# An antibody Fv against UPF0102 protein ID47_10260

The starting design is an antibody Fv that sits across a helix and the neighboring loops of its target, UPF0102 protein ID47_10260 from Alphaproteobacteria. Every structure and outcome here is computed, and none is measured.

Target: MKWTSYTKGLAAEYLASLFLLFKGYIPQARRYKTPWGEIDLIVKRGKTLVFVEVKKRKYLNCGLEAITAKQRKRIEKAGQVYLGSVNIDFNTVRFDVVIATPKRFYHLKDAWRTV

Starting design: VH: DVQLQESGPSLVKPSQTLSLTCSVTGDSVSSGAWSWIRKFPGNRLEYMGYVKSSRYHYYNPSLKSRISITRDTSKNQYYLDLNSVTTEDTATYYCANLALDYWGQGTLVTVSA VL: DIVLTQSPATLSVTPGNSVSLSCRASQSIMKYLHWYQQKSHESPRLLIKAATERASGIPSRFSGSGSGTDFTLSINSVETEDFGMYFCQQSGSANKTFGGGTKLEIK

The two are predicted to dock like this:
Amino acid sequence: MKWTSYTKGLAAEYLASLFLLFKGYIPQARRYKTPWGEIDLIVKRGKTLVFVEVKKRKYLNCGLEAITAKQRKRIEKAGQVYLGSVNIDFNTVRFDVVIATPKRFYHLKDAWRTV
Amino acid sequence: DVQLQESGPSLVKPSQTLSLTCSVTGDSVSSGAWSWIRKFPGNRLEYMGYVKSSRYHYYNPSLKSRISITRDTSKNQYYLDLNSVTTEDTATYYCANLALDYWGQGTLVTVSA
Amino acid sequence: DIVLTQSPATLSVTPGNSVSLSCRASQSIMKYLHWYQQKSHESPRLLIKAATERASGIPSRFSGSGSGTDFTLSINSVETEDFGMYFCQQSGSANKTFGGGTKLEIK
């Protein structure tokens, strides 16, 4: 029942942000909307700023699928809007995936890079 | 209150590098993000780019091969370098913060042989 | 690049009357649109941010509206100090851009 309670308005994204917080990633934004699309989570640890896609899947294998080139470009463009609007101290930008399954969360660091 | 002031040459010859300084008072360059903007004759404004406290930067694609924006935290200053200028780079140059709500007074730079 | 088209290019008005200035974006920028005033020999002054939010110290006769592609700056009861250039600026993309400006002048 606890994971099925997810579907009643408790977003996997909120729990993913707590999971990342316990790993030292401080929340910066959740569901950040731009003309290019929405970024699920934006978090920061030290001088690393991280844009996070949250995938909700029944099994880990189901969450390992590649993010399409189109989706990657949308997230990157939305990230640039964020970077141009906030004054946050950082040295690097990273793109991560968090896979939320009924059992646990999986954190895939540096899931893709811009060319 | 944050105050910004541009300084540098008012006349630059074609093919040279235009170098400007923005002096910041009332805030630390190390904790902020800082922009350059220029206004051409005829009232056209162009955003040139910014540098952040982390030395992360963004440059307007139209200037990307010629522009550099840097900072010196010990002097509380940040800088514009624009390479290989032509007469089309004649403009009033402004420094400003990232949000563009604090601007310097502007400095006219003429590019002329 | 997102192009911002301002109209009219020049607007002549008698003090005391009200005016509206238009800014149109070439694609949606949501509410990421800002308005500036620039008088002769002065730096630009932020009036409105995020389409509708008056900046600190801006008189209530200035207001902004719009979303997406169509934006308006309204000035109720224009005063003599309001004459000058007005620019819109977008931050809905990485490459920030400005409109061509509207000159507000005395009739």

Binder residues carry H: (heavy chain) or L: (light chain), unprefixed residues are the target's, and numbering is sequential along each chain.

The heavy chain covers L83 and G84 at the end of the helix and the following loop, V86 to F90. The light chain spans the strand and loop from K33 to W36, with L:M30 lying along K33 to P35. It also reaches the helix, where L:A94 meets Q80. Each variant is built on the current lead, initially this design, and compared with it.

## H:Y56F, H:L98N and L:Y32F

H:Y56 rests on L83 and F90, H:L98 on G84, and L:Y32 on P35 and V81 while hydrogen-bonding to the K33 backbone. What follows when both tyrosines lose their hydroxyls and the leucine turns polar?

Predicted affinity is far lower, and no reliable pose emerges. Losing the K33 bond could contribute, but the substitutions cannot be separated.

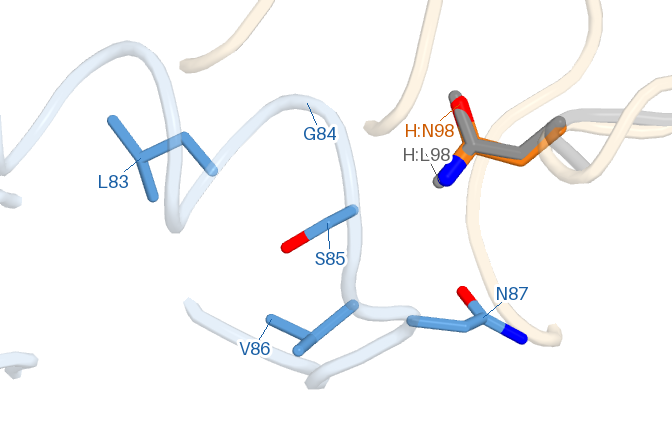
H:L98N is overlaid on the earlier pose near L83 to N87, with the old side chain gray, the new one orange and the target blue. In every panel, a dashed line is a polar contact in that particular model; only those that persist from model to model count as bonds in the text.

## L:G92F

L:G92, in CDR-L3, hydrogen-bonds to W36 through its backbone. What does phenylalanine do here?

It is predicted to be strongly deleterious, leaving the pose uncertain. Such a close backbone approach may leave no room for a ring, or may need glycine's flexibility.

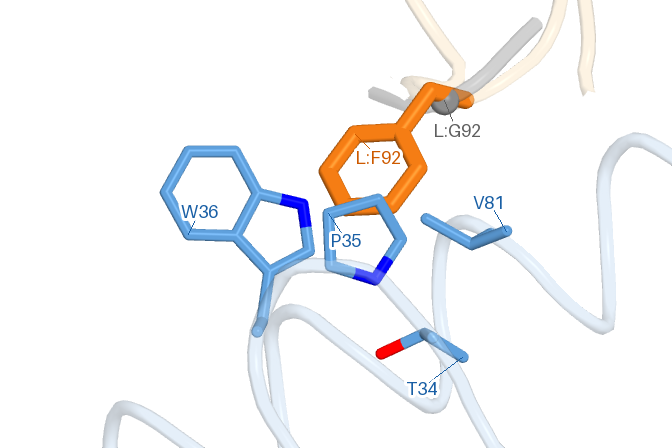
L:G92F is overlaid on the earlier pose beside T34, P35, W36 and V81.

## L:S93Y

L:S93 only grazes W36 and V81. How does tyrosine fare in its place?

The variant is much less likely to bind, by the model, and has no dependable pose. The ring may crowd CDR-L3 against the target: light contact need not mean spare room.

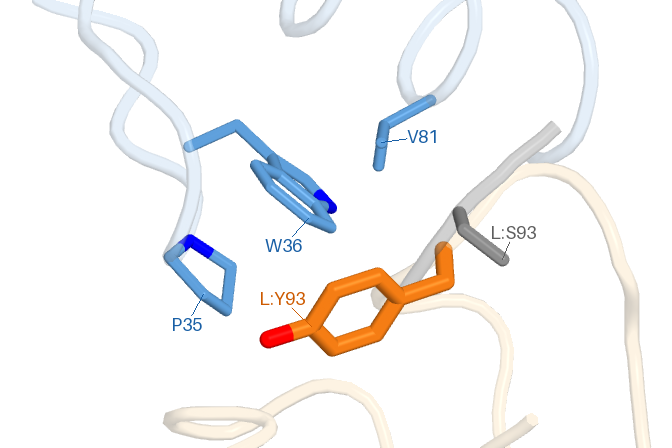
L:S93Y is shown with P35, W36 and V81.

## H:Y56K

H:Y56, in CDR-H2, lies against L83 and F90. What happens with lysine?

The substitution is computed to be highly unfavorable, with no settled placement. A flexible, charged chain is probably a poor replacement for a ring on this hydrophobic patch.

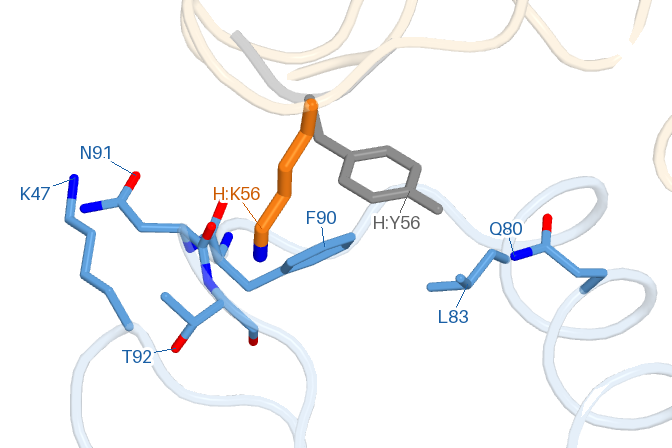
H:Y56K is overlaid on the earlier pose near K47, Q80, L83 and F90.

## H:Y50L, H:K52T and H:S54N

H:Y50 covers G84, while H:K52 bonds to the L83 and V86 backbones and leans on F90. H:S54 has no consistent contact. How does CDR-H2 respond to leucine, threonine and asparagine?

It comes out far behind in the prediction, without a trustworthy pose. Threonine probably cannot reach lysine's partners, though the other substitutions may share responsibility.

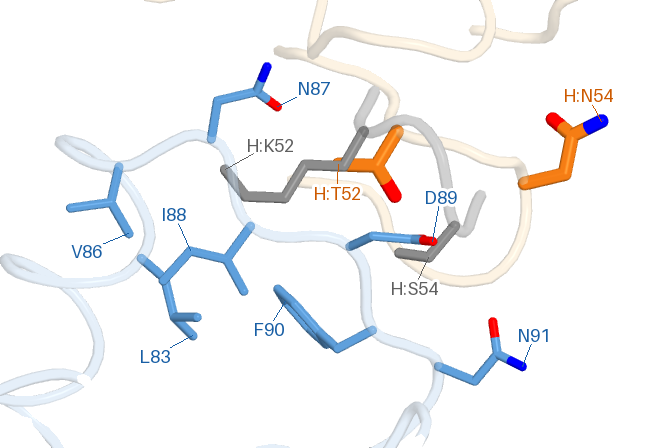
H:K52T and H:S54N are overlaid on the earlier pose near L83 and V86 to N91.

## H:A33G

H:A33, in CDR-H1, makes a backbone hydrogen bond to N87. What does removing its methyl group do?

This is predicted to be beneficial, and the variant becomes the current lead. The N87 bond remains, and L:K96, already bonded to the G84 backbone, now also packs against that residue. Glycine may let the binder settle more closely around the helix end.

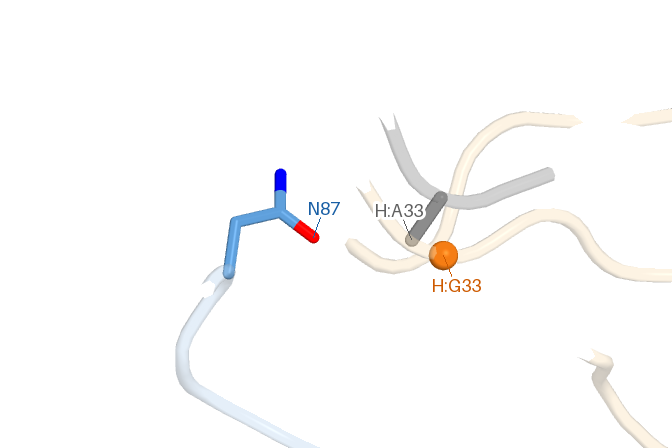
H:A33G is shown beside N87.

## H:S53N

H:S53 brushes F90 and N91. What does the longer asparagine bring?

It is predicted to be neutral, so the lead stands. H:N53 gains a hydrogen bond to the F90 backbone, which may do little more than replace a bond to water.

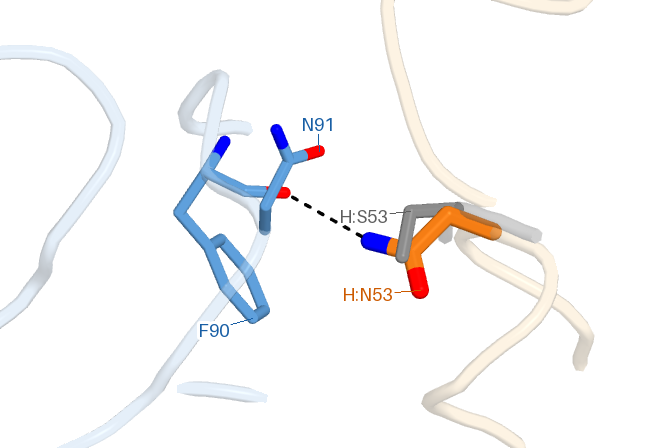
H:S53N is shown with F90 and N91.

## H:G33P, L:S28N and L:G92I

H:G33 and L:G92 bond through their backbones to N87 and W36 respectively, and L:S28 skims P35. What comes of this trio?

Predicted affinity is much lower, and the model finds no convincing pose. Proline lacks a backbone NH and isoleucine adds branched bulk, so either could disturb a backbone contact.

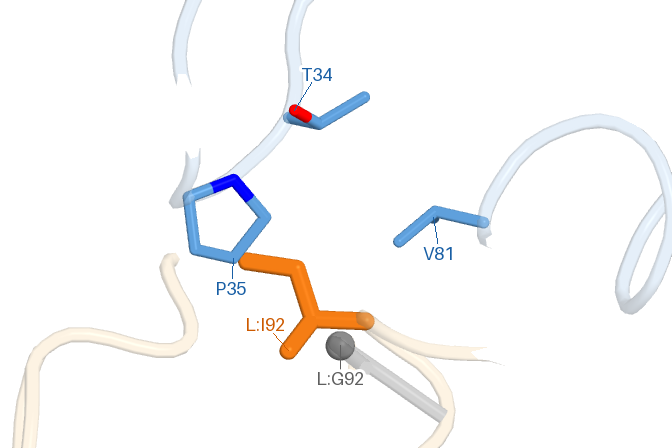
L:G92I is overlaid on the earlier pose beside T34, P35 and V81.

## H:L98V

H:L98, in CDR-H3, rests on G84. How does the shorter valine compare?

It comes out behind in the prediction. H:V98 touches G84 and N87, and contacts appear between H:S31 and D89, L:Q27 and W36, and L:Y32 and K33. However, H:K52 loses its bonds to L83 and V86 and its packing on L83. The new contacts apparently cannot repay that loss.

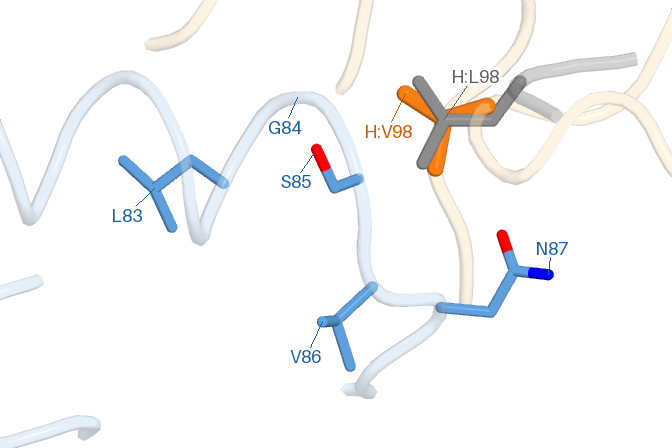
H:L98V is shown with L83 to N87.

## H:Y56L, L:S28M and L:K96Y

In the current lead H:Y56 contacts L83, F90 and V93, L:S28 grazes P35, and L:K96 bonds to and packs against G84. What is the effect of leucine, methionine and tyrosine?

The combination is computed to be very unfavorable, and its pose is unresolved. Losing the ring at H:56 or the amine at L:96 could each explain this.

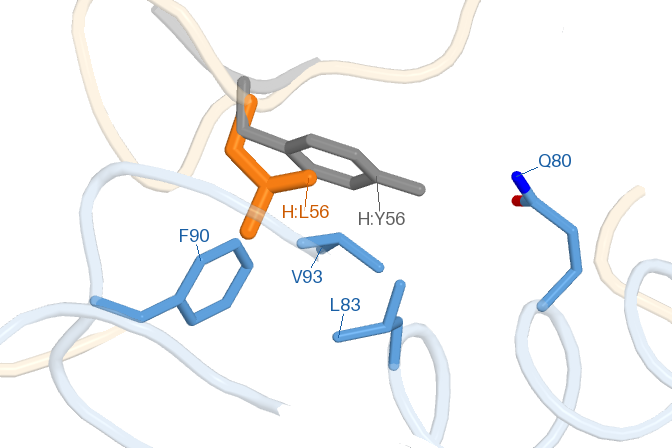
H:Y56L is overlaid on the earlier pose near Q80, L83, F90 and V93.

## H:G33Y, H:Y56F and H:L98M

H:G33 bonds to N87, H:Y56 covers L83, F90 and V93, and H:L98 meets G84. How do these heavy-chain substitutions play out?

By the model, the variant is far less likely to bind and cannot be placed reliably. Tyrosine is suspect where glycine outdid alanine, but the conservative substitutions are not cleared.

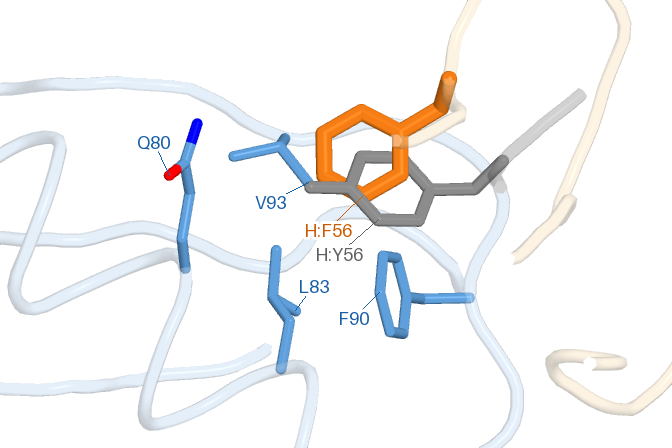
H:Y56F is shown with Q80, L83, F90 and V93.

## H:S30R, H:K52F and L:G92A

H:S30 barely reaches D89, H:K52 bonds to L83 and V86 while packing against L83 and F90, and L:G92 bonds to W36. What do arginine, phenylalanine and alanine offer?

Together they are predicted to be severely deleterious, with no credible pose. Any attraction between arginine and D89 may be outweighed by losing the lysine's hydrogen bonds or the glycine's compactness.

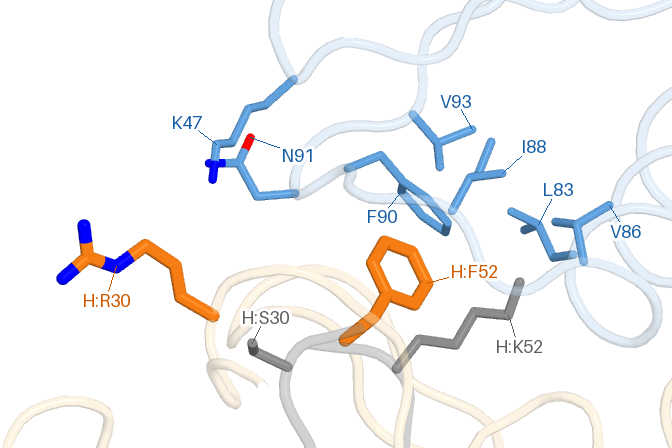
H:K52F and H:S30R are shown with target residues including L83, V86, I88 and F90.

## H:G32K, H:S53N and L:K31N

H:G32 grazes N87, H:S53 grazes F90 and N91, and L:K31 has no regular partner. Where do these substitutions leave the design?

Predicted affinity is higher, and all are carried into the new lead. H:K32 packs against N87, H:N53 bonds to the F90 backbone, and L:N31 stays clear of the target. Since H:S53N alone was neutral, the gain presumably needs at least one of the others. The N87 packing is a plausible source, but is not isolated.

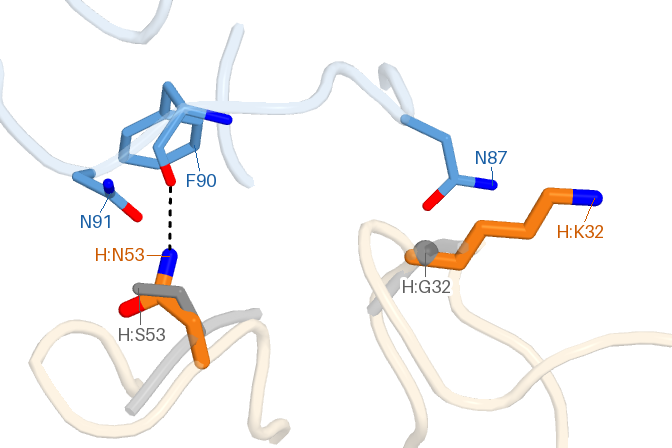
H:S53N and H:G32K are shown with N87, F90 and N91.

## L:I29V

L:I29, in CDR-L1, has only glancing contact with P35. What changes with valine?

The variant comes out about level in the prediction and is not kept. L:V29 grazes P35 too, so the missing carbon probably did little at the interface.

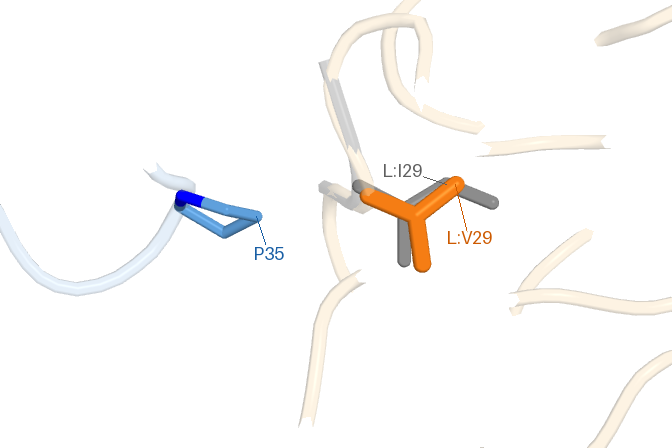
L:I29V is shown beside P35.

## H:K52G

H:K52 bonds to the L83 and V86 backbones and lies against L83 and F90. What happens without its side chain?

The substitution is computed to be unfavorable. H:G52 has no lasting contact, and the pose shifts. H:K32 forms a salt bridge with D89 and H:S31 a backbone bond with F90, but H:D27 approaches the like-charged D89. Meanwhile H:K32 and H:G33 let go of N87, and H:Y50 leaves G84. The lysine seems to hold the heavy chain in register.

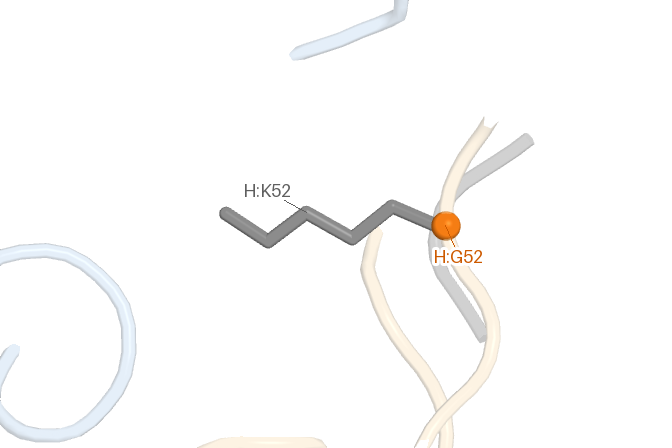
H:K52G is shown with the old binder overlaid on the new pose, and no target residue is near enough to draw.

## L:Y32W

L:Y32 bonds to the K33 backbone and packs against T34, P35 and V81. How does tryptophan compare?

The variant is less likely to bind, by the model. L:W32 keeps V81 and reaches S85 and the target's own Y32, but gives up the K33 bond and the packing on T34 and P35. Tyrosine's shape and hydroxyl probably suit this site better than a larger ring.

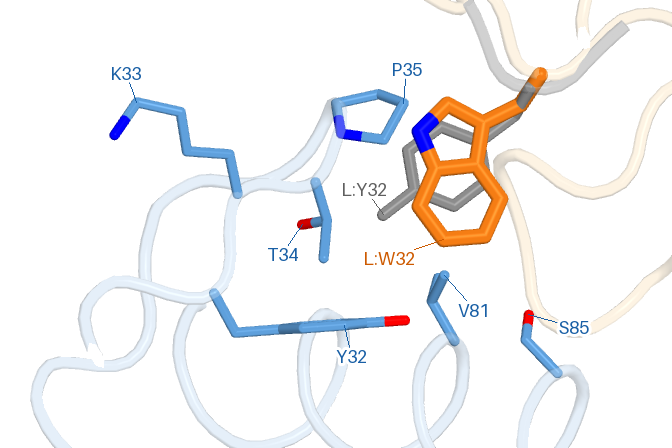
L:Y32W is shown with target Y32 to P35, V81 and S85.

## L:I29A

L:I29 just touches P35. What results from trimming it to alanine?

Predicted affinity is essentially unchanged, and the lead is retained. L:A29 still skims P35, suggesting that this contact depends little on side-chain size.

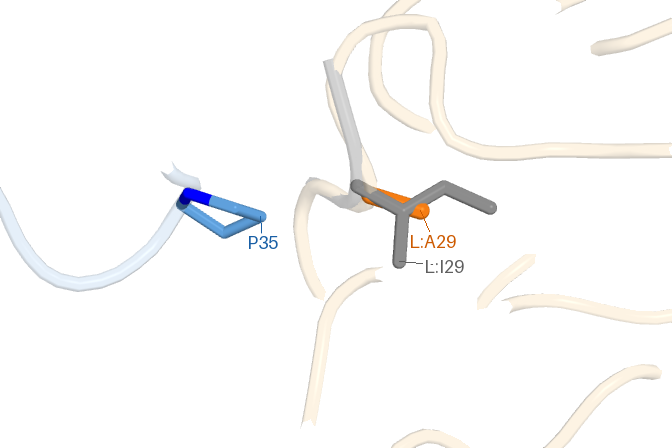
L:I29A is shown beside P35.

## H:S31R, H:Y56K and L:S28G

H:S31 now packs against D89, H:Y56 rests on L83 and F90, and L:S28 brushes P35. How do arginine, lysine and glycine fare together?

They come out far behind in the prediction, with no clear pose. H:Y56K alone did likewise in the starting design and could suffice here, so little is learned about its companions.

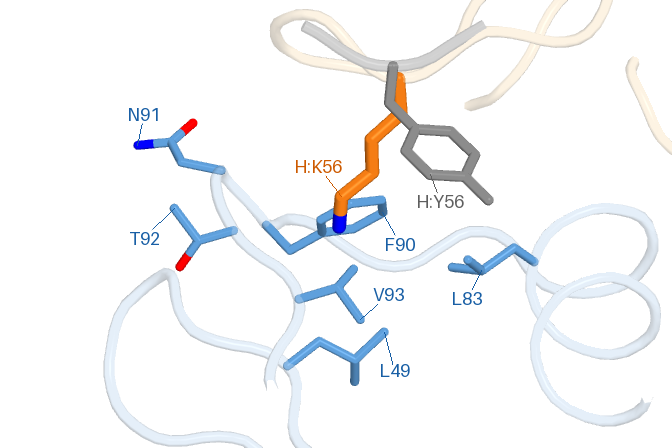
H:Y56K is overlaid on the earlier pose near L49, L83 and F90 to V93.

## The final design and what the target wants

The best design carries H:G32K, H:A33G, H:S53N and L:K31N. It comes out far ahead of the start in the prediction, and its interface is modelled with confidence.

Final design: VH: DVQLQESGPSLVKPSQTLSLTCSVTGDSVSSKGWSWIRKFPGNRLEYMGYVKNSRYHYYNPSLKSRISITRDTSKNQYYLDLNSVTTEDTATYYCANLALDYWGQGTLVTVSA VL: DIVLTQSPATLSVTPGNSVSLSCRASQSIMNYLHWYQQKSHESPRLLIKAATERASGIPSRFSGSGSGTDFTLSINSVETEDFGMYFCQQSGSANKTFGGGTKLEIK

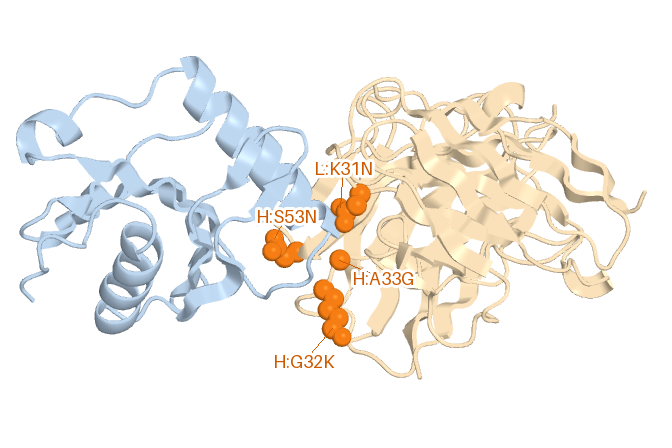
The final complex shows the target in pale blue, the binder in pale orange and the changed side chains as orange spheres.

The predictions favor a binder that hydrogen-bonds to the target's exposed backbone and packs closely around those bonds. At the helix end, they favor lysine at H:52 for L83 and V86, tyrosine at H:56 over L83 and F90, and leucine rather than valine at H:98 against G84 and S85. H:Y50 and L:K96 also meet G84, though neither was changed alone. Across the site, tyrosine at L:32 links the K33 backbone with P35 and V81.

Glycine is favored at H:33 and L:92, where the binder's own backbone meets N87 and W36. H:K32, H:N53 and L:N31 are supported as a group, and L:29 tolerates smaller aliphatic residues. The predictions argue against bulky rings at L:92 and L:93, a positive charge at H:56, and new contacts gained at the cost of the bonds to K33, L83 and V86.